Interviewer: The target is the ribosomal silencing factor RsfS from a Flavobacteriales bacterium. Its sequence is: MKINKVLKTSEILSSIIIKGMQEVKAKEIVSLDLRNIEVSICDFFIVCHSTSNTHSSAIAESVIEETLLSFKEKPWQKEGLTNGDWILLDYGNVVVHIFQKEIRDYYKIEKLWGDANIEVIKETG

The starting minibinder, 72 residues long, is: LEGLSPKQAIHYLGSIGMNPNISEEERKELVKLTEEALKEYEKIIAEETDKDLKAFRKSRLKQYKAVLEKIK

Structure prediction before any mutation:
Amino acid sequence: MKINKVLKTSEILSSIIIKGMQEVKAKEIVSLDLRNIEVSICDFFIVCHSTSNTHSSAIAESVIEETLLSFKEKPWQKEGLTNGDWILLDYGNVVVHIFQKEIRDYYKIEKLWGDANIEVIKETG
Amino acid sequence: LEGLSPKQAIHYLGSIGMNPNISEEERKELVKLTEEALKEYEKIIAEETDKDLKAFRKSRLKQYKAVLEKIK
């Protein structure tokens, strides 16, 4: 029962985060499932990129609003909002990474997790 | 790693540490950089006055110290 509760909570939060990203047309949304990794920091990384500093901020604001309204969750930690190159929203069991495209290509954070299950979220917008 | 805040650095370095394909020389450098990032994160914890946020960050610190032990 406790494992099922944790899976539902972080899976639901991830879905809400993705919806917030989609609302403002975040690019190449990817979900990394880290739950099967021995030394795990959280359940999911949700990664996307933006086309500009302003777009990065809009994505972050949409995610925060959606999670507050739909799940009553706020991120515990935020970083990178000033310049928008890499915005980090840390909800505890889910961590959101919003990069500008060039910065995403430089760090390649989703490729570093070789054992993670990766889901690419198709954008319709 | 220059230009990253301690919050960003611990997530990036932790991700590299979980990558099974790093060389031993990369691992030694990663250990050094991770130790430095953790010291900077400890300063953020020490400066934090919100008890709940401080506890959250202490939990994050513990998690990343466990990553450091795996890297060593």

Where does it sit?

Designer: Mainly through its first and third helices, it covers target strands bearing Trp76, Gln77, Trp86 and Asp90, a loop around Ile41, and a helical patch around Leu112. The structures, and every verdict on whether binding rises, falls or holds, are computed rather than measured. Each step is compared with the parent sequence, the best design so far.

Interviewer: Can you tell me whether Y41F with R60Q damages the interface?

Designer: Yes, binding likely suffers badly. The binder's Tyr41, in helix 2, hydrogen-bonds to target Gln77. Its Arg60, in helix 3, forms a salt bridge with target Asp90 and hydrogen bonds to the backbone of Ile41 and Gly92. The substitutions remove a hydroxyl and a charge, but the variant cannot be placed reliably, and neither can be blamed alone.

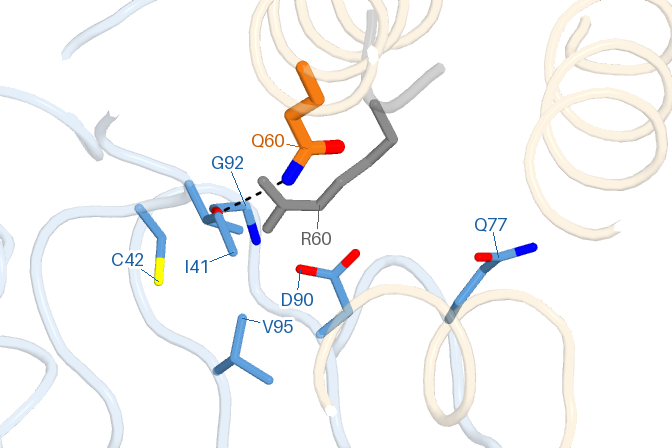
R60Q near target Ile41, Asp90 and Gly92, with the old side chain gray, the new one orange and target residues blue. In every panel, a dashed line is a polar contact in that particular model; the text goes by what most predictions agree on, which may be fewer bonds.

Interviewer: I'm deciding whether to order F56N. Does it bind better or worse than the parent sequence?

Designer: Far worse; predicted binding drops sharply. Phe56, in binder helix 3, lies against target Trp76, Gln77, Asp90 and Gly92. With asparagine, no dependable bound arrangement emerges. A small polar side chain probably cannot replace the ring's broad surface.

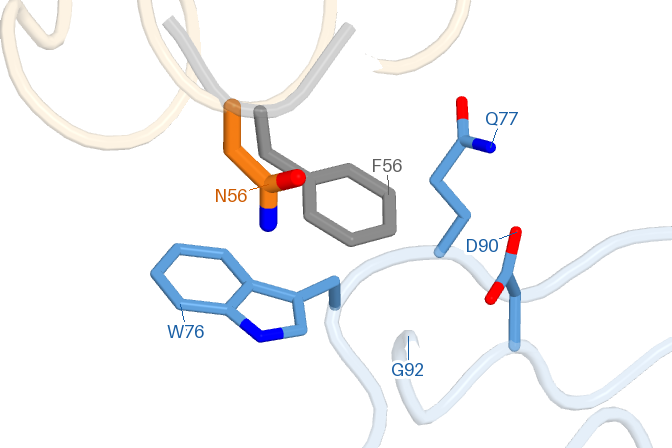
F56N laid onto the earlier design's pose, beside target Trp76, Gln77, Asp90 and Gly92.

Interviewer: How does L33Q with Q63K look for binding?

Designer: Very promising: modelled binding improves greatly, and both enter the parent sequence. Binder position 33, in helix 2, has no persistent target contact before or after. In helix 3, Lys63 still rests on target Ile41 but lacks Gln63's hydrogen bond to its backbone. Binder His11 gains packing against target Ile41 and Phe45, which may help, though neither substitution can claim the credit alone.

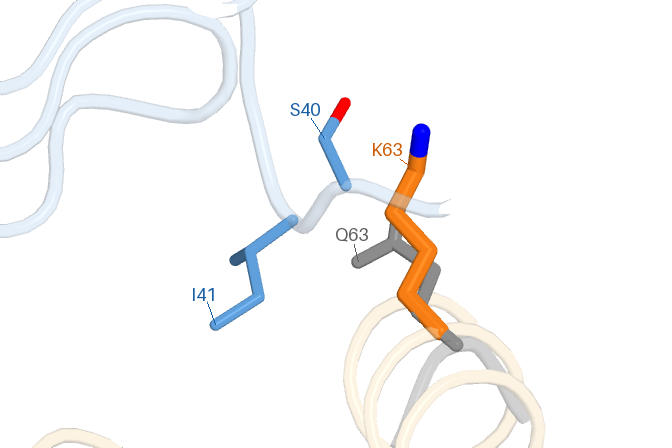
Q63K beside target Ser40 and Ile41.

Interviewer: Does Q8V with R60Y do anything to binding at all?

Designer: Yes, it is predicted to weaken it severely. Gln8, in binder helix 1, touches target Glu79 and Trp86 and hydrogen-bonds to the Trp86 backbone. Valine's side chain cannot make that bond, and tyrosine cannot reproduce Arg60's salt bridge. The variant has no trustworthy placement, and either loss could be responsible.

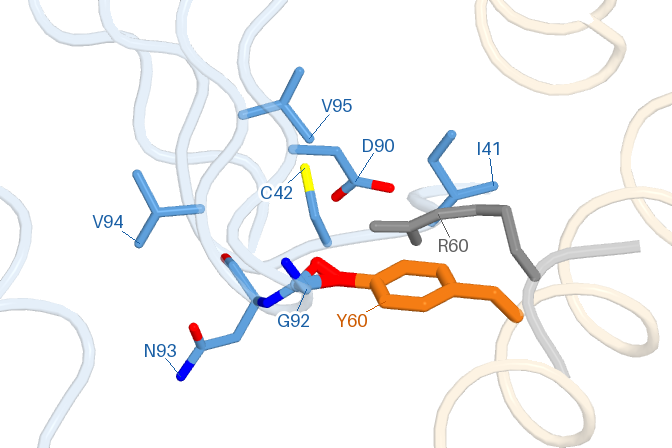
R60Y among target Ile41, Asp90, Gly92 and Val95.

Interviewer: Would K7V damage the interface?

Designer: No, it likely benefits binding, and it is carried forward. Lys7, in binder helix 1, has a salt bridge to target Glu79 and a hydrogen bond to the Lys78 backbone. Valine gives up both, stays against Glu79 and reaches target Leu88, while binder Ser5 now hydrogen-bonds to Glu79. Compact nonpolar packing seems worth more here than the charge pair.

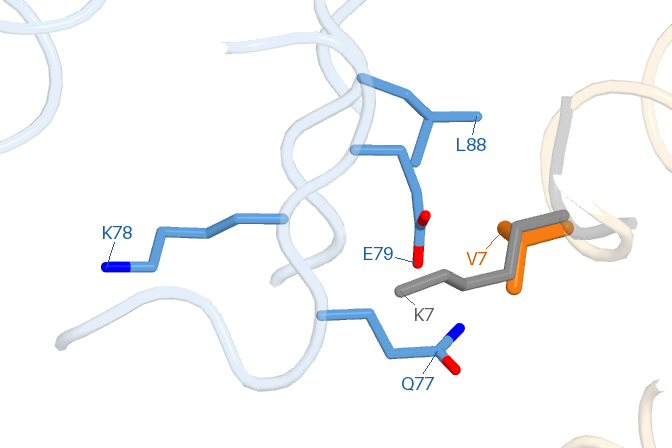
K7V with target Gln77, Lys78, Glu79 and Leu88.

Interviewer: If I order K70W, should I expect better or worse binding?

Designer: Neither; it is predicted to be about the same, so the parent sequence stays. Lys70, in binder helix 3, pairs with target Glu38 and touches Val39. Tryptophan keeps only the Val39 contact, suggesting that this salt bridge is dispensable.

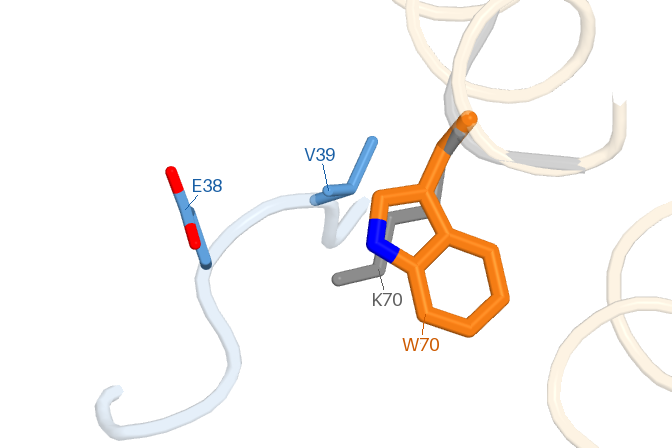
K70W next to target Glu38 and Val39.

Interviewer: How does Y64F look?

Designer: Poor; computed binding deteriorates steeply. In the parent sequence, Tyr64 of helix 3 leans on target Ile41 and hydrogen-bonds to Gln77. Phenylalanine keeps the packing but loses the bond. Binder Tyr12 also loses contact with target Leu112, and binder Arg60 its packing against Ile41, so the hydroxyl may help seat the wider interface.

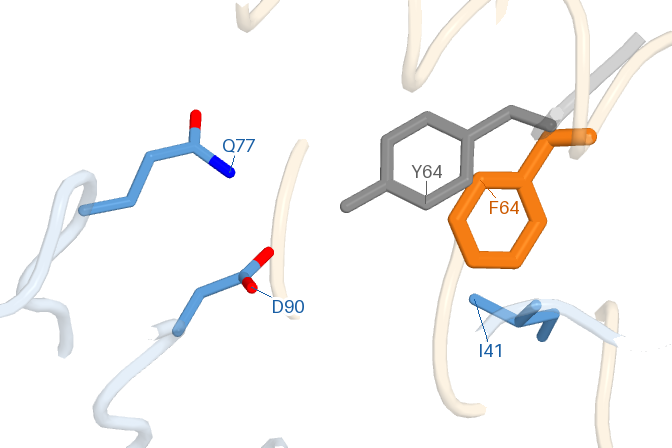
Y64F with target Ile41, Gln77 and Asp90.

Interviewer: Does R60Y do anything on its own?

Designer: Yes, it weakens predicted binding. Tyrosine only grazes target Gln77 and Asp90, where arginine supplies a salt bridge and backbone hydrogen bonds. Binder Tyr64 also loses its bond to Gln77. An acidic side chain beside accessible backbone appears to suit arginine's charge and hydrogen-bond donors.

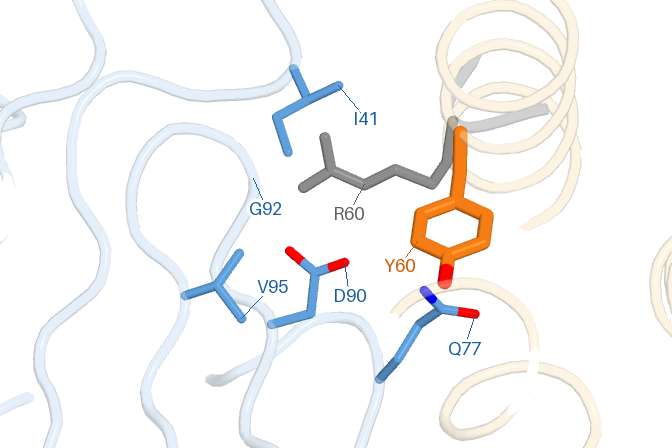
R60Y near target Ile41, Gln77, Asp90 and Gly92.

Interviewer: Can you say whether F56H harms the interface?

Designer: Yes, binding likely suffers. Histidine keeps a ring against target Trp76 and Gln77 and hydrogen-bonds to Asp90, but packing against Asp90 and Gly92 goes, as does binder Tyr64's bond to Gln77. Taken with F56N, this suggests that a ring helps here and that a larger, nonpolar one serves better.

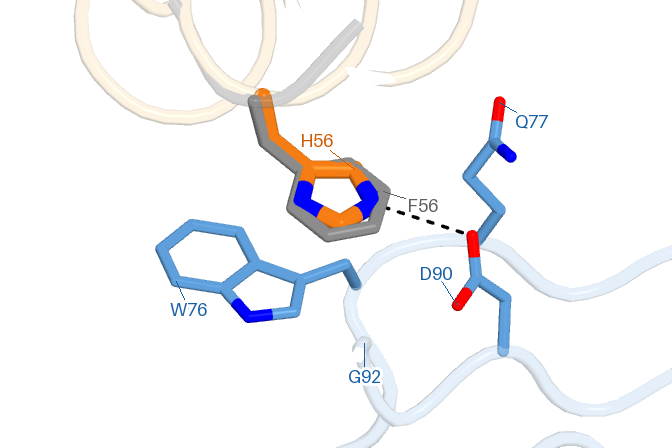
F56H beside target Trp76, Gln77, Asp90 and Gly92.

Interviewer: I'm considering M18Q. Is it better or worse than the parent sequence?

Designer: Neither; expected binding is about the same, and methionine stays. Both side chains reach from binder helix 1 to target Trp113, so that contact apparently tolerates a polar residue of similar length.

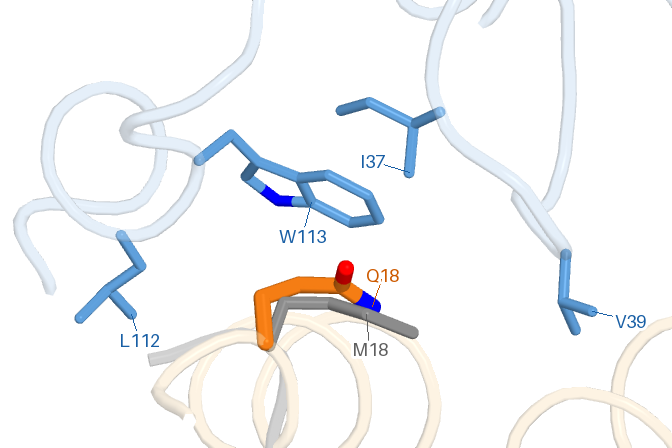
M18Q with target Ile37, Val39, Leu112 and Trp113.

Interviewer: How does Q8W with Y12I look for binding?

Designer: Poor; modelled binding falls a long way. In binder helix 1, Trp8 adds contact with target Gly80 but lacks the hydrogen bond to the Trp86 backbone. Ile12 still meets target Trp86 and Tyr107, but not Ile109 and Leu112, which tyrosine reaches. Binder Leu4 also comes away from Trp86 and Tyr107. This step doesn't separate the two substitutions' effects.

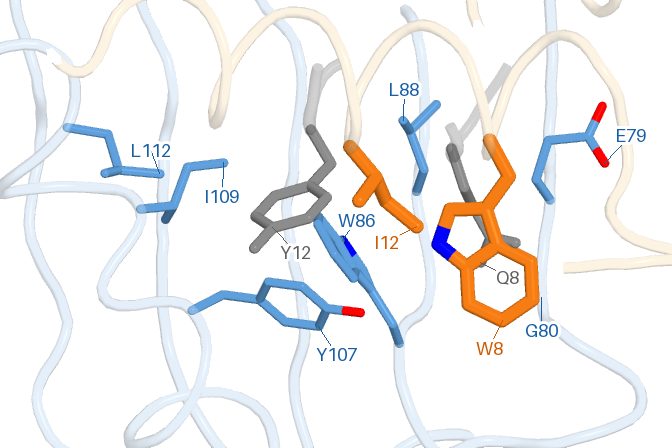
Q8W and Y12I among target Glu79, Gly80, Trp86, Tyr107, Ile109 and Leu112.

Interviewer: Does V7W with H11Y affect binding at all?

Designer: Yes, it greatly weakens it in the prediction. Binder Trp7 trades valine's contact with target Leu88 for Gln77. Binder Tyr11 keeps histidine's contacts with target Ile41, Leu88, Val95 and His97, adding Phe45 and a hydrogen bond to Asp90. Yet binder Tyr41 loses its hold on Gln77, and binder Tyr12 leaves target Leu112. The extra bulk of either substitution may unsettle these other contacts.

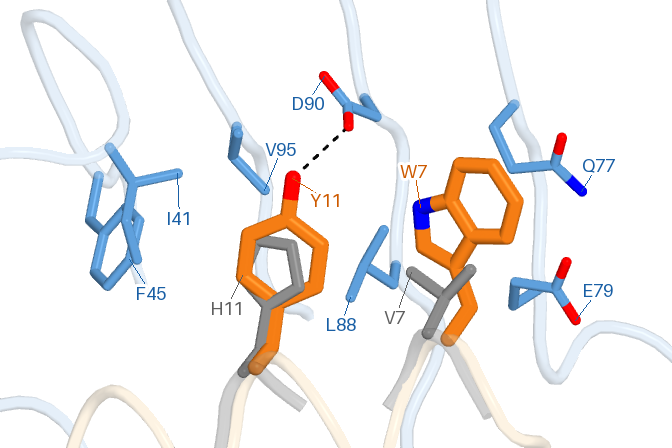
V7W and H11Y with target Ile41, Phe45, Gln77, Glu79, Leu88 and Asp90.

Interviewer: Does G14L damage the interface?

Designer: No, it likely benefits binding, and it joins the parent sequence. Gly14, in binder helix 1, makes no lasting target contact, whereas leucine reaches target Ile41. Binder Val67 also settles against target Val39 and Ser40. Leucine probably fills empty space beside this loop, and it generally favors a helix more than glycine does.

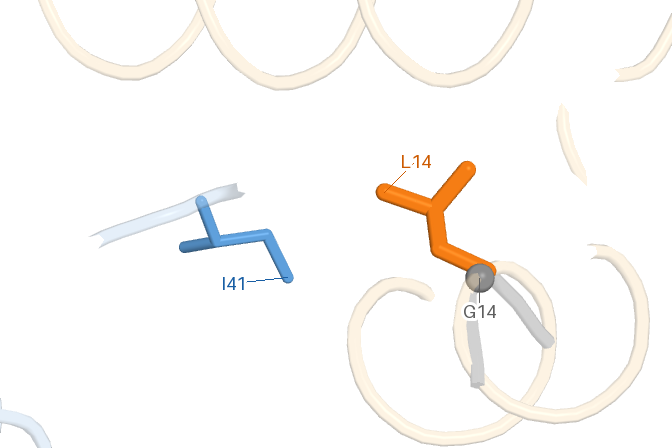
G14L beside target Ile41.

Interviewer: Before I order A66G, does it bind better or worse?

Designer: Neither; computed binding is about level, so alanine stays. Either residue, in binder helix 3, only brushes target Val39, presumably leaving little contact to lose.

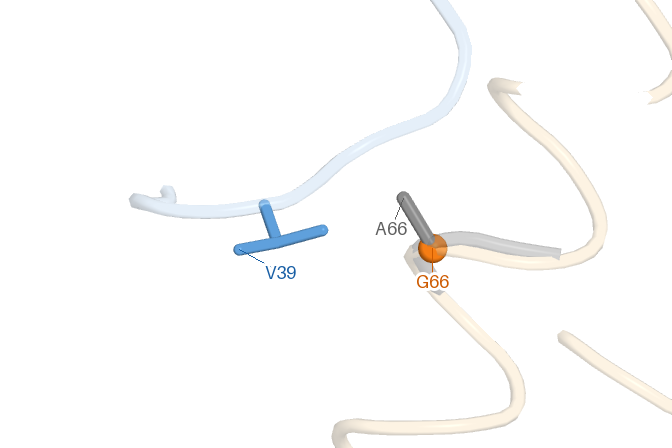
A66G near target Val39.

Interviewer: How does I16L look?

Designer: Unremarkable, with predicted binding essentially unchanged. In binder helix 1, leucine rests against target Leu112, which isoleucine only skims. The closer contact brings no evident gain, and the substitution is not kept.

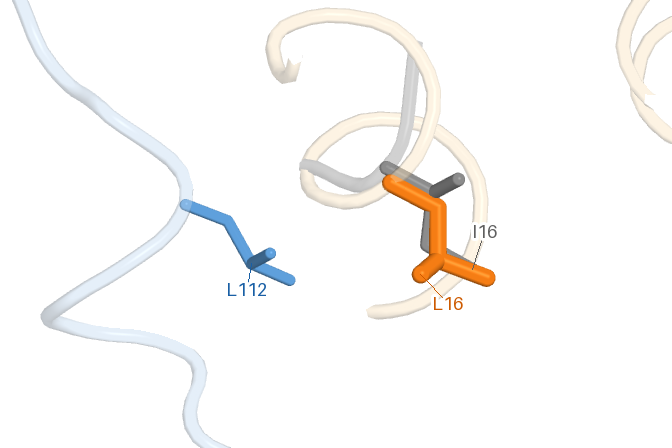
I16L next to target Leu112.

Interviewer: Does M18R do anything to binding?

Designer: Not really; it is predicted to be neutral and is not adopted. Arginine keeps the contact with target Trp113, adding a salt bridge to Asp115 and a hydrogen bond to the Leu112 backbone. Meanwhile, binder Tyr12 loses target Ile109, and binder Tyr64 its bond to target Gln77. The gains and losses may cancel.

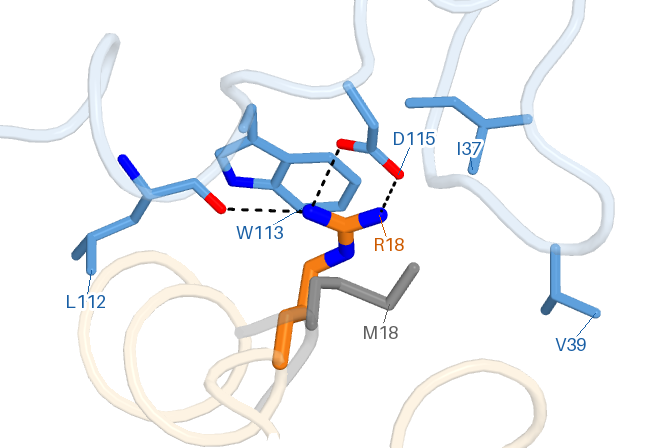
M18R with target Leu112, Trp113 and Asp115.

Interviewer: Which design comes out best overall?

Designer: The one carrying K7V, G14L, L33Q and Q63K. It is predicted to bind far better than the start, with a confidently modelled interface. Its sequence is: LEGLSPVQAIHYLLSIGMNPNISEEERKELVKQTEEALKEYEKIIAEETDKDLKAFRKSRLKKYKAVLEKIK

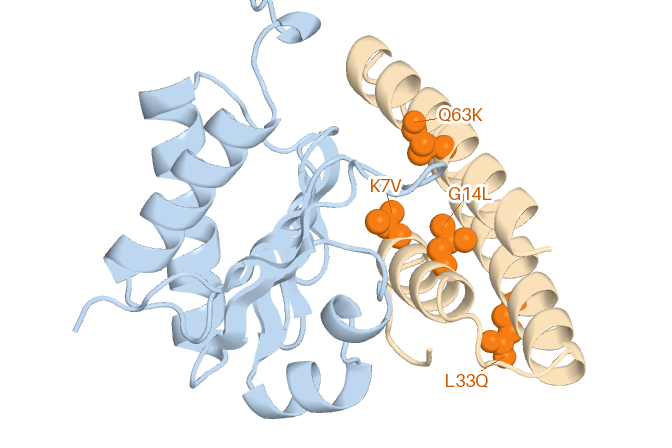
The whole final complex, with the target pale blue, the binder pale orange and side chains that differ from the start as orange spheres.

Interviewer: So what does this target want from a binder?

Designer: On binder helix 3, the predictions favor a nonpolar ring at 56 against target Trp76, arginine at 60 for target Asp90 and the nearby backbone, and tyrosine at 64 facing target Gln77. Tyr64's hydrogen bond may not be its whole value, since M18R loses it at no net cost.

On helix 1, they favor aliphatic side chains: valine at 7 against target Leu88, and leucine at 14 against target Ile41. The binder's Gln8, His11, Tyr12 and Tyr41 look worth keeping, as do Gln33 and Lys63, though that evidence comes only from paired substitutions. Binder positions 16, 18, 66 and 70 tolerate the replacements tried.

The predictions argue against smaller polar residues at 56, removing the charge at 60 or the hydroxyl at 64, and enlarging 7 and 11 together. A new hydrogen bond or salt bridge is no guarantee of better predicted binding, especially when existing contacts slip away.